Designing a minibinder against bacterial ribosomal protein bL21

The surface covered by this binder on bL21, a protein of the large ribosomal subunit, was made of several strands and their loops. It offered a patch of aliphatic side chains, bordered by glutamines, lysines, a threonine and a glutamate. All structures and outcomes described here were computed, and none was measured.

Target sequence: MQAVIKTGGKQYKVSEGDILRVEKLTAKEGESLKLDNVLALVDGEKTTIGAPTVKGANVDVSVVSHGKHDKVMIFKMKRRKHYRKTQGHRQNFTELKVTKINAK

Starting sequence of the 75-residue binder: GREARRVVRRILRRAERTGDLAEAIYLFFQFLERMPPSAERERERAYAMFVRGLRRVAARLRRRRRRRARAGQHQ

The predicted pose of the binder on its target:
Amino acid sequence: MQAVIKTGGKQYKVSEGDILRVEKLTAKEGESLKLDNVLALVDGEKTTIGAPTVKGANVDVSVVSHGKHDKVMIFKMKRRKHYRKTQGHRQNFTELKVTKINAK
Amino acid sequence: GREARRVVRRILRRAERTGDLAEAIYLFFQFLERMPPSAERERERAYAMFVRGLRRVAARLRRRRRRRARAGQHQ
């Protein structure tokens, strides 16, 4: 079974056992969470599409770690470096493991 | 409009080719997110078109799988 979820303003296609990096959450490493902003559920060819969410659906996750993305080095950003010299360029993330997808 | 229908058709064609319905839904919701706030009716029409189209794709994929299974039984 797969789900499409939304967290931190971003969408993710997930299966049980997946590891994903999401916008930083305040939960501690090892903590379990339920993500309830489920946009769709897919079980083989059976689909449930939310309008906008699938009511009662949620995804159990555990917090694996927190970290920062490496700085992205692109030449467009370097052309504007003087203008943006003080920016924090590493985005904080929380790494989650999908433990279970609950249809209700 | 015309652009939304084109995007929906493209996503559905990909879904039929790959069999990945979750990806199709993911791509569709990403497209809806990028539509301007003023395009509410267009979002509703695109949503209805996508849901109908995805249902048809899913049905075709089921029939194709069943035909393959039956062909294996008769060989």

The binder's second helix lay over target V4, L39, A40 and V42, reaching the polar rim at K6, Q11 and K13. Its third helix followed the target from E45 through T47 and I49 to A51. Each variant carried replacements in the binder and was compared with the running best, initially the starting design.

The variant L21V/Y26H/E33Y/L54H was predicted to impair binding severely. In the second helix, V21 lost the leucine's packing on target E45 and only grazed T47, H26 left target V4, and Y33 traded a salt bridge with target K6 for contact with L39. Both histidines formed hydrogen bonds, apparently too little compensation.

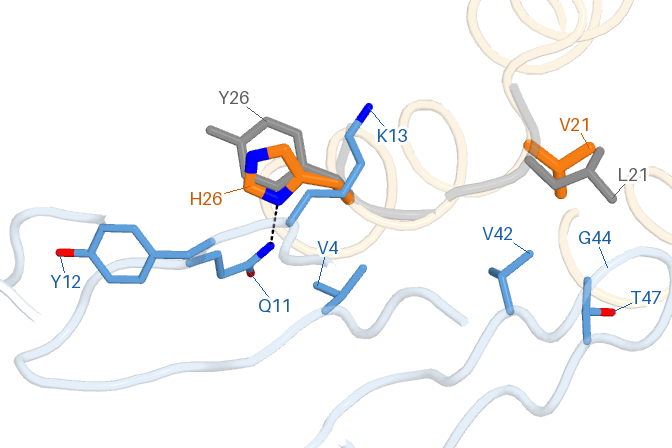
Y26H and L21V near target V4, Q11, Y12, K13 and T47, with old side chains gray, new ones orange and target residues blue. In every panel, a dashed line is a polar contact in that particular model; the text follows the consensus of the predictions, so the two can differ.

F50Y/L61R, both in the third helix, was strongly disfavored by the calculation, and no reliable pose emerged. Binder F50 had rested on target I49, whereas L61 had hardly reached target E45. A hydroxyl beside the isoleucine may have been costly, though the arginine could also have been responsible.

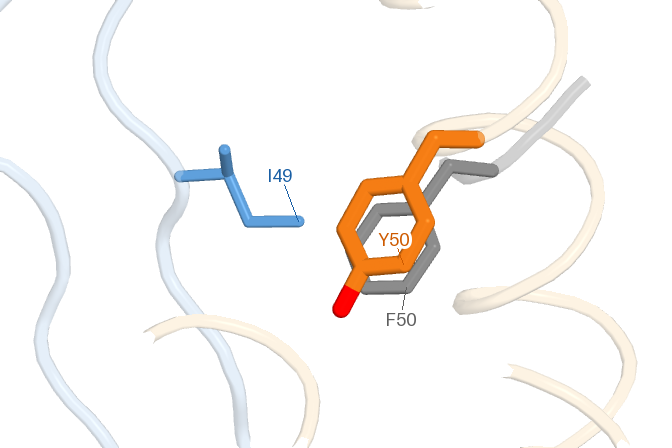
F50Y beside target I49.

I25L/F29I/Y47H/R65K was far inferior by the score. Binder L25 lost target V4, and I29 shifted from target I49 toward V4, giving up a backbone hydrogen bond with Q11. H47 kept only its packing on target I49, while K65 lost the salt bridge to target E45. The nonpolar replacements suggested that shape mattered as well as hydrophobicity.

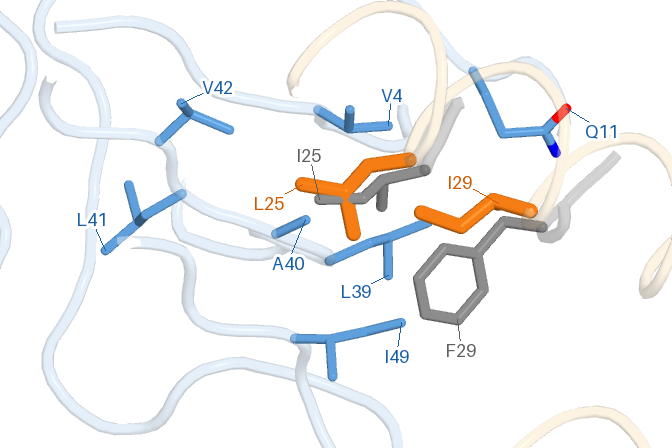
I25L and F29I among target V4, L39, A40 and I49.

Y26F/L54V was predicted to improve binding and became the running best. Without its hydroxyl, the ring at binder position 26 kept target V4, Q11 and Y12 and added K13. In the third helix, V54 touched target I49 as well as T47, where the leucine had met only T47. Either small gain in packing could have accounted for the result.

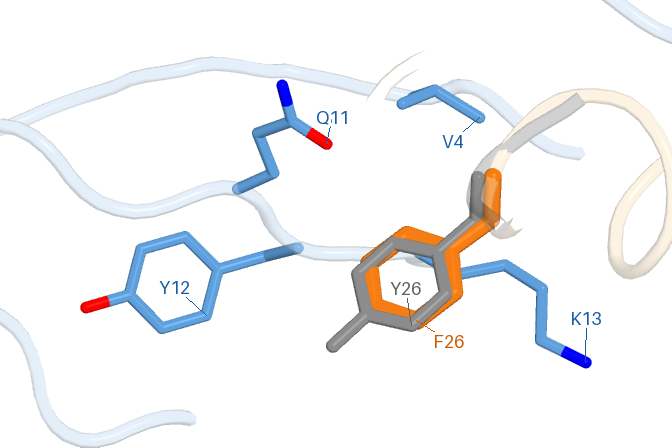
Y26F against target V4, Q11, Y12 and K13.

The calculation strongly disfavored A22P/R65K, which could not be placed with confidence. Binder A22 had nestled against target Q2, K13 and V42, and R65 had paired with target E45. Proline may have distorted the second helix, and lysine offers fewer hydrogen bonds to a carboxylate than arginine does.

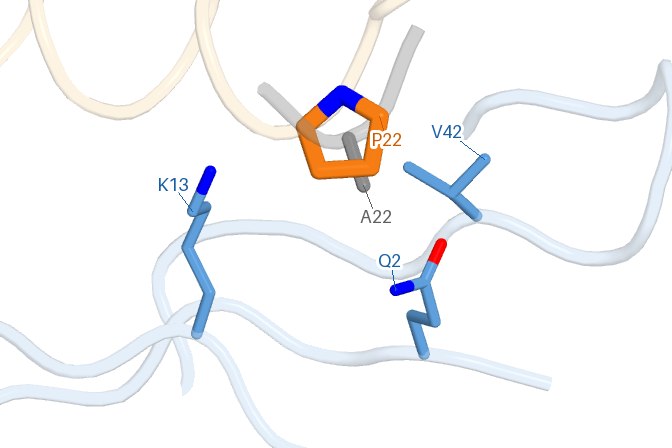
A22P near target Q2, K13 and V42.

With F50H/R65A, binding was predicted to diminish sharply. Neither new side chain kept a stable contact, so the third helix lost both its phenyl ring on target I49 and its salt bridge to target E45. A polar imidazole was probably a poor partner for isoleucine, and alanine had no charge to offer.

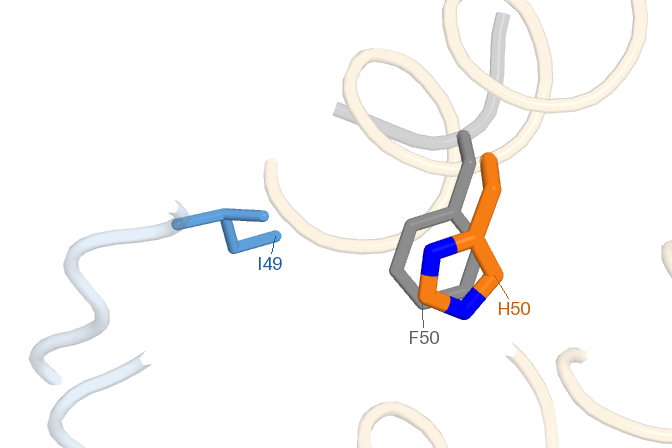
F50H beside target I49.

L21K/F29N proved far inferior by the score and yielded no trustworthy pose. Binder L21 had covered target E45 and T47, and F29 had spanned target L39 and I49. Making both polar presumably removed much of the second helix's hydrophobic grip.

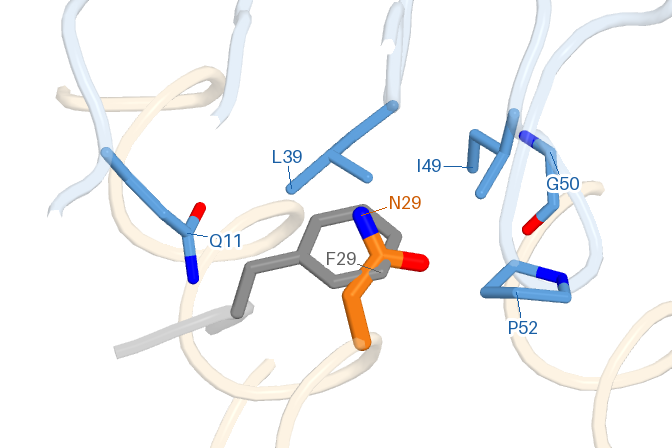
F29N near target Q11, L39 and I49.

L21V/E23R was predicted to impair binding greatly. Valine again fell short of target E45 and only brushed T47, and binder I25 lost T47 too. E23 had been marginally in touch with target K13, while R23 found no lasting partner, perhaps because of repulsion from that lysine.

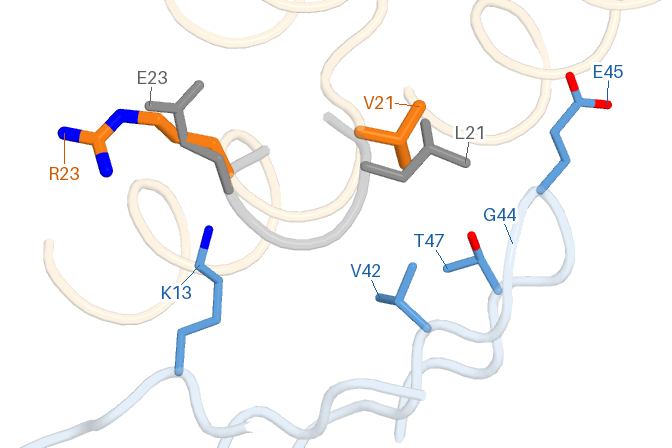
L21V and E23R near target K13, E45 and T47.

D20E/Q30Y/V54R/A58G was heavily disfavored by the calculation. The binder settled in a different pose, with Y30 moving from the glutamine's place at target Q11 to Q2, V4, K13 and V42. The salt bridge from binder position 20 to target K13 vanished, and R54 and G58 no longer held the target around E45, T47 and I49. The tyrosine's new contacts thus came at the expense of the original arrangement.

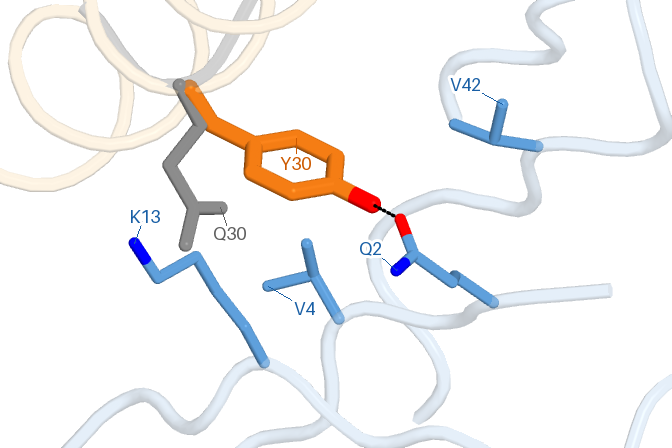
Q30Y near target Q2, V4, K13 and V42, with the old binder laid onto the new pose.

By the score, A22N/F29Y/A58F/R62E was far inferior, and its pose was uncertain. Two small interface alanines had grown, and the ring over target L39 and I49 had acquired a hydroxyl. Binder R62, which had hydrogen-bonded to the backbone of target E45, became an acid likely to repel that residue.

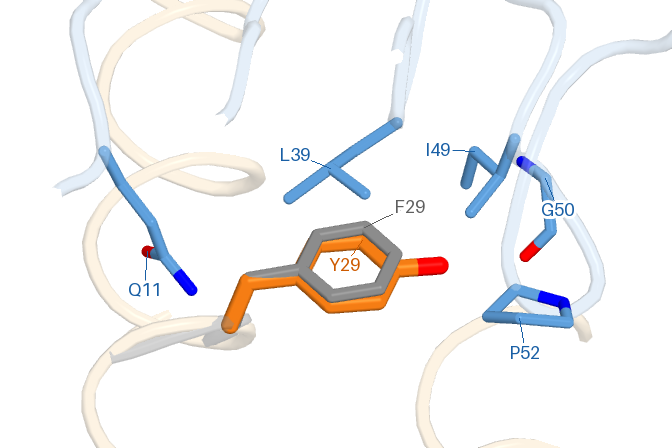
F29Y near target Q11, L39 and I49, with the variant laid onto the earlier design's pose.

A22I/E23H/Y47Q/A58K was predicted to diminish binding substantially. Binder I22 added target A3 and V4, H23 hydrogen-bonded to target K13, and K58 bonded to target T47 and the E45 backbone. However, Q47 lost target I49, binder D20 lost its salt bridge, and L21 lost its packing. Larger side chains at the alanine sites may have pried their neighbors away.

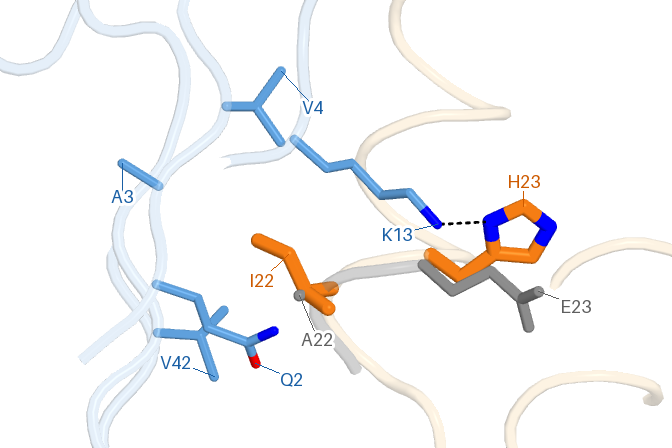
A22I and E23H against target Q2, A3, V4, K13 and V42.

The calculation disfavored V51D/L61K, though less severely. Binder K61 reached target E45 better than the leucine had, but D51 nearly let go of target I49, and binder V54 lost both T47 and I49. A carboxylate beside the hydrophobic patch was the likelier cause.

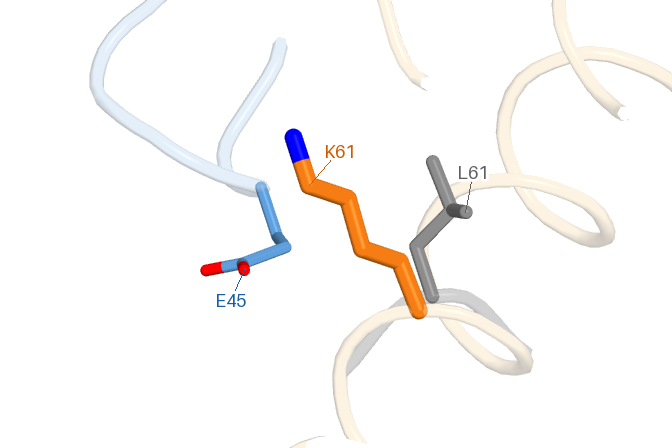
L61K beside target E45.

For A58N/L61Y, the prediction was greatly impaired binding. N58 scarcely met target E45, on which the alanine had packed, and Y61 lost the leucine's faint contact there. Binder L21 and I25 also came off target T47, suggesting that the change was felt across both helices.

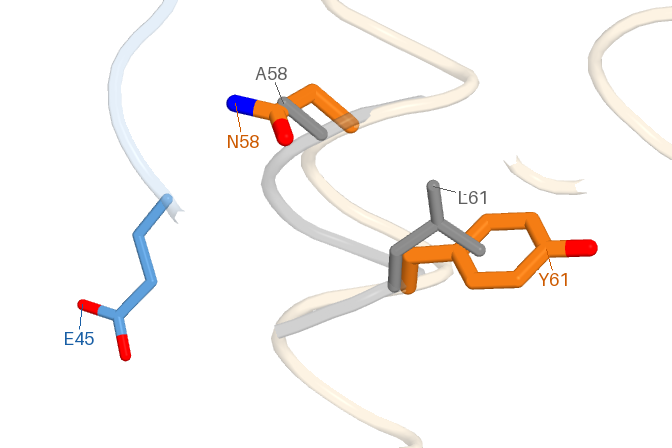
A58N and L61Y near target E45.

L21A/F50T/R62A/R65Y came out far inferior by the score. Binder positions 21, 50 and 65 all disengaged, and A62 still touched target E45 but lacked the arginine's hydrogen bond. With binder I25 and V54 also leaving target T47, much of the support along that edge was gone.

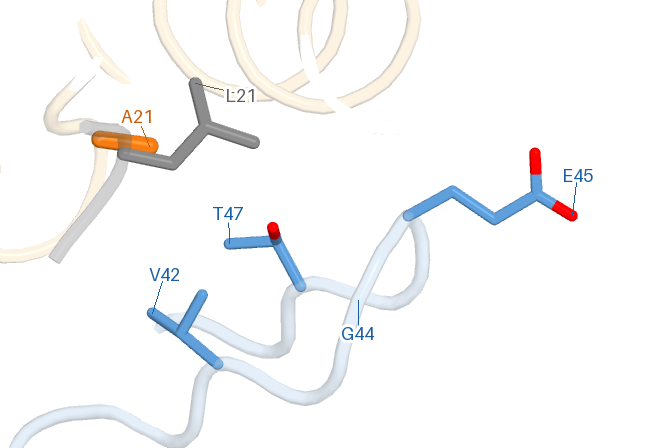
L21A near target V42, G44, E45 and T47.

L21V/R62Y was strongly disfavored by the calculation. Y62 lay against target E45 without the backbone hydrogen bond, and binder F50 slipped off target I49. Once more V21 only skimmed target T47 and binder I25 lost it, which suggested that valine was too short, although it was never tried alone.

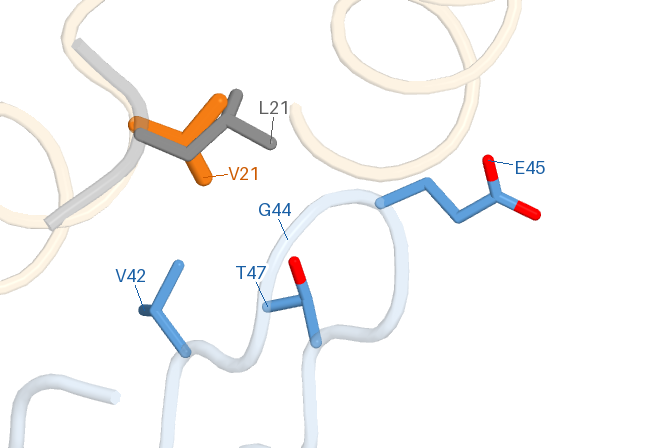
L21V near target V42, G44, E45 and T47.

Y47H/V54T left predicted binding essentially unchanged and was not carried forward. Binder H47 gave up the tyrosine's contacts with target I49 but kept the hydrogen bond to the G50 backbone and the packing on A51. T54, shaped much like valine, still met target T47 and I49, which may explain the tolerance.

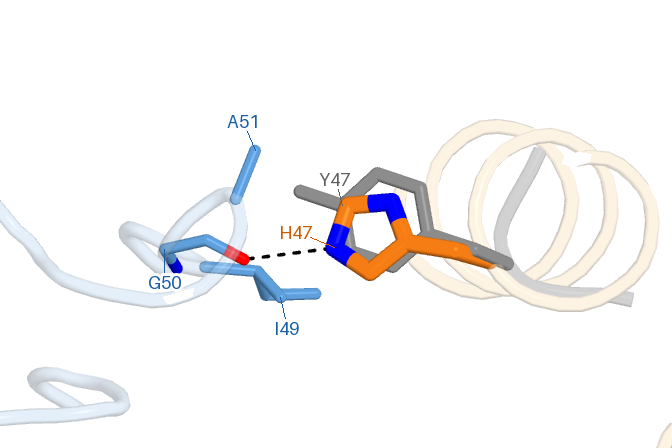
Y47H beside target I49, G50 and A51.

Q30R/E33D/Y47H/Q73H was predicted to boost binding and became the running best. In the second helix, the shorter D33 kept the salt bridge to target K6 and added a hydrogen bond to Q11, while R30 lost the glutamine's bond there. Binder I25 picked up target V4 as F26 lost K13. H47 again held target G50 and A51, and position 73, in a loop, stayed clear of the target. The aspartate's double role was a plausible cause, but no variant isolated it.

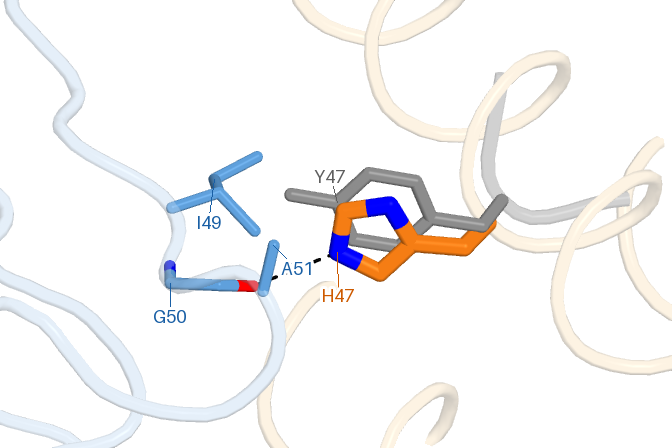
Y47H beside target I49, G50 and A51.

A22L/F26Y/F29V/L61A was far inferior by the score. Binder V29 exchanged target I49 for V4, Y26 exchanged target Y12 for K13, and A61 made no contact. L22 retained the alanine's partners, and binder E23 paired with target K13, but D20 lost that salt bridge and L21 its packing. The same losses had accompanied isoleucine at position 22, again suggesting crowding.

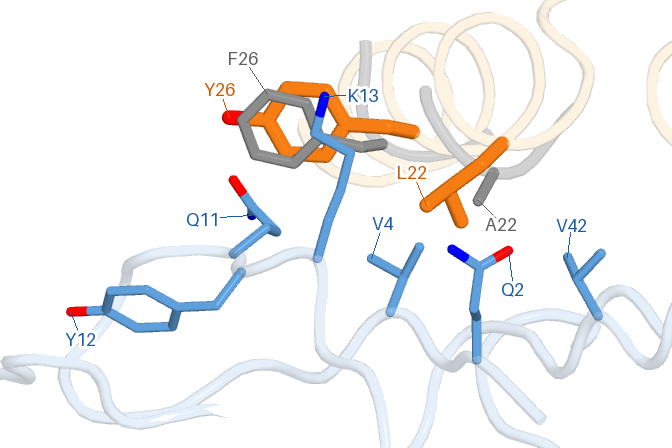
F26Y and A22L near target Q2, V4, Q11, Y12, K13 and V42.

The best design overall therefore carried Y26F/Q30R/E33D/Y47H/L54V/Q73H. It was far superior to the start by the score, and its interface was predicted with confidence.

Final sequence: GREARRVVRRILRRAERTGDLAEAIFLFFRFLDRMPPSAERERERAHAMFVRGVRRVAARLRRRRRRRARAGHHQ

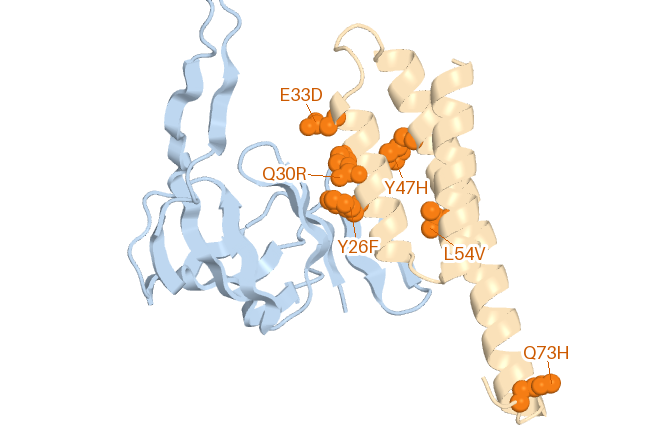
The final complex, with the target pale blue, the binder pale orange and side chains that differ from the start as orange spheres.

Because replacements always came in groups, the preferences at single positions remained inferences. The predictions favored a closely fitted nonpolar center: binder L21 on target E45 and T47, I25 over target V4, A40, T47 and I49, and phenylalanines at 26 and 29 on target V4 and Y12 and on L39 and I49, respectively. From the third helix, F50, V51 and a small branched residue at 54 surrounded target I49, with histidine or tyrosine at 47 bonding to the target G50 backbone.

At the rim, the predictions favored complementary charges, with binder D20 facing target K13, an acid at 33 facing target K6, and arginines at 62 and 65 near target E45. They argued against shortening binder L21, replacing F29 or F50, enlarging A22 or A58, or putting a charge beside target I49, and against gaining new contacts at the cost of those already holding the two helices in place.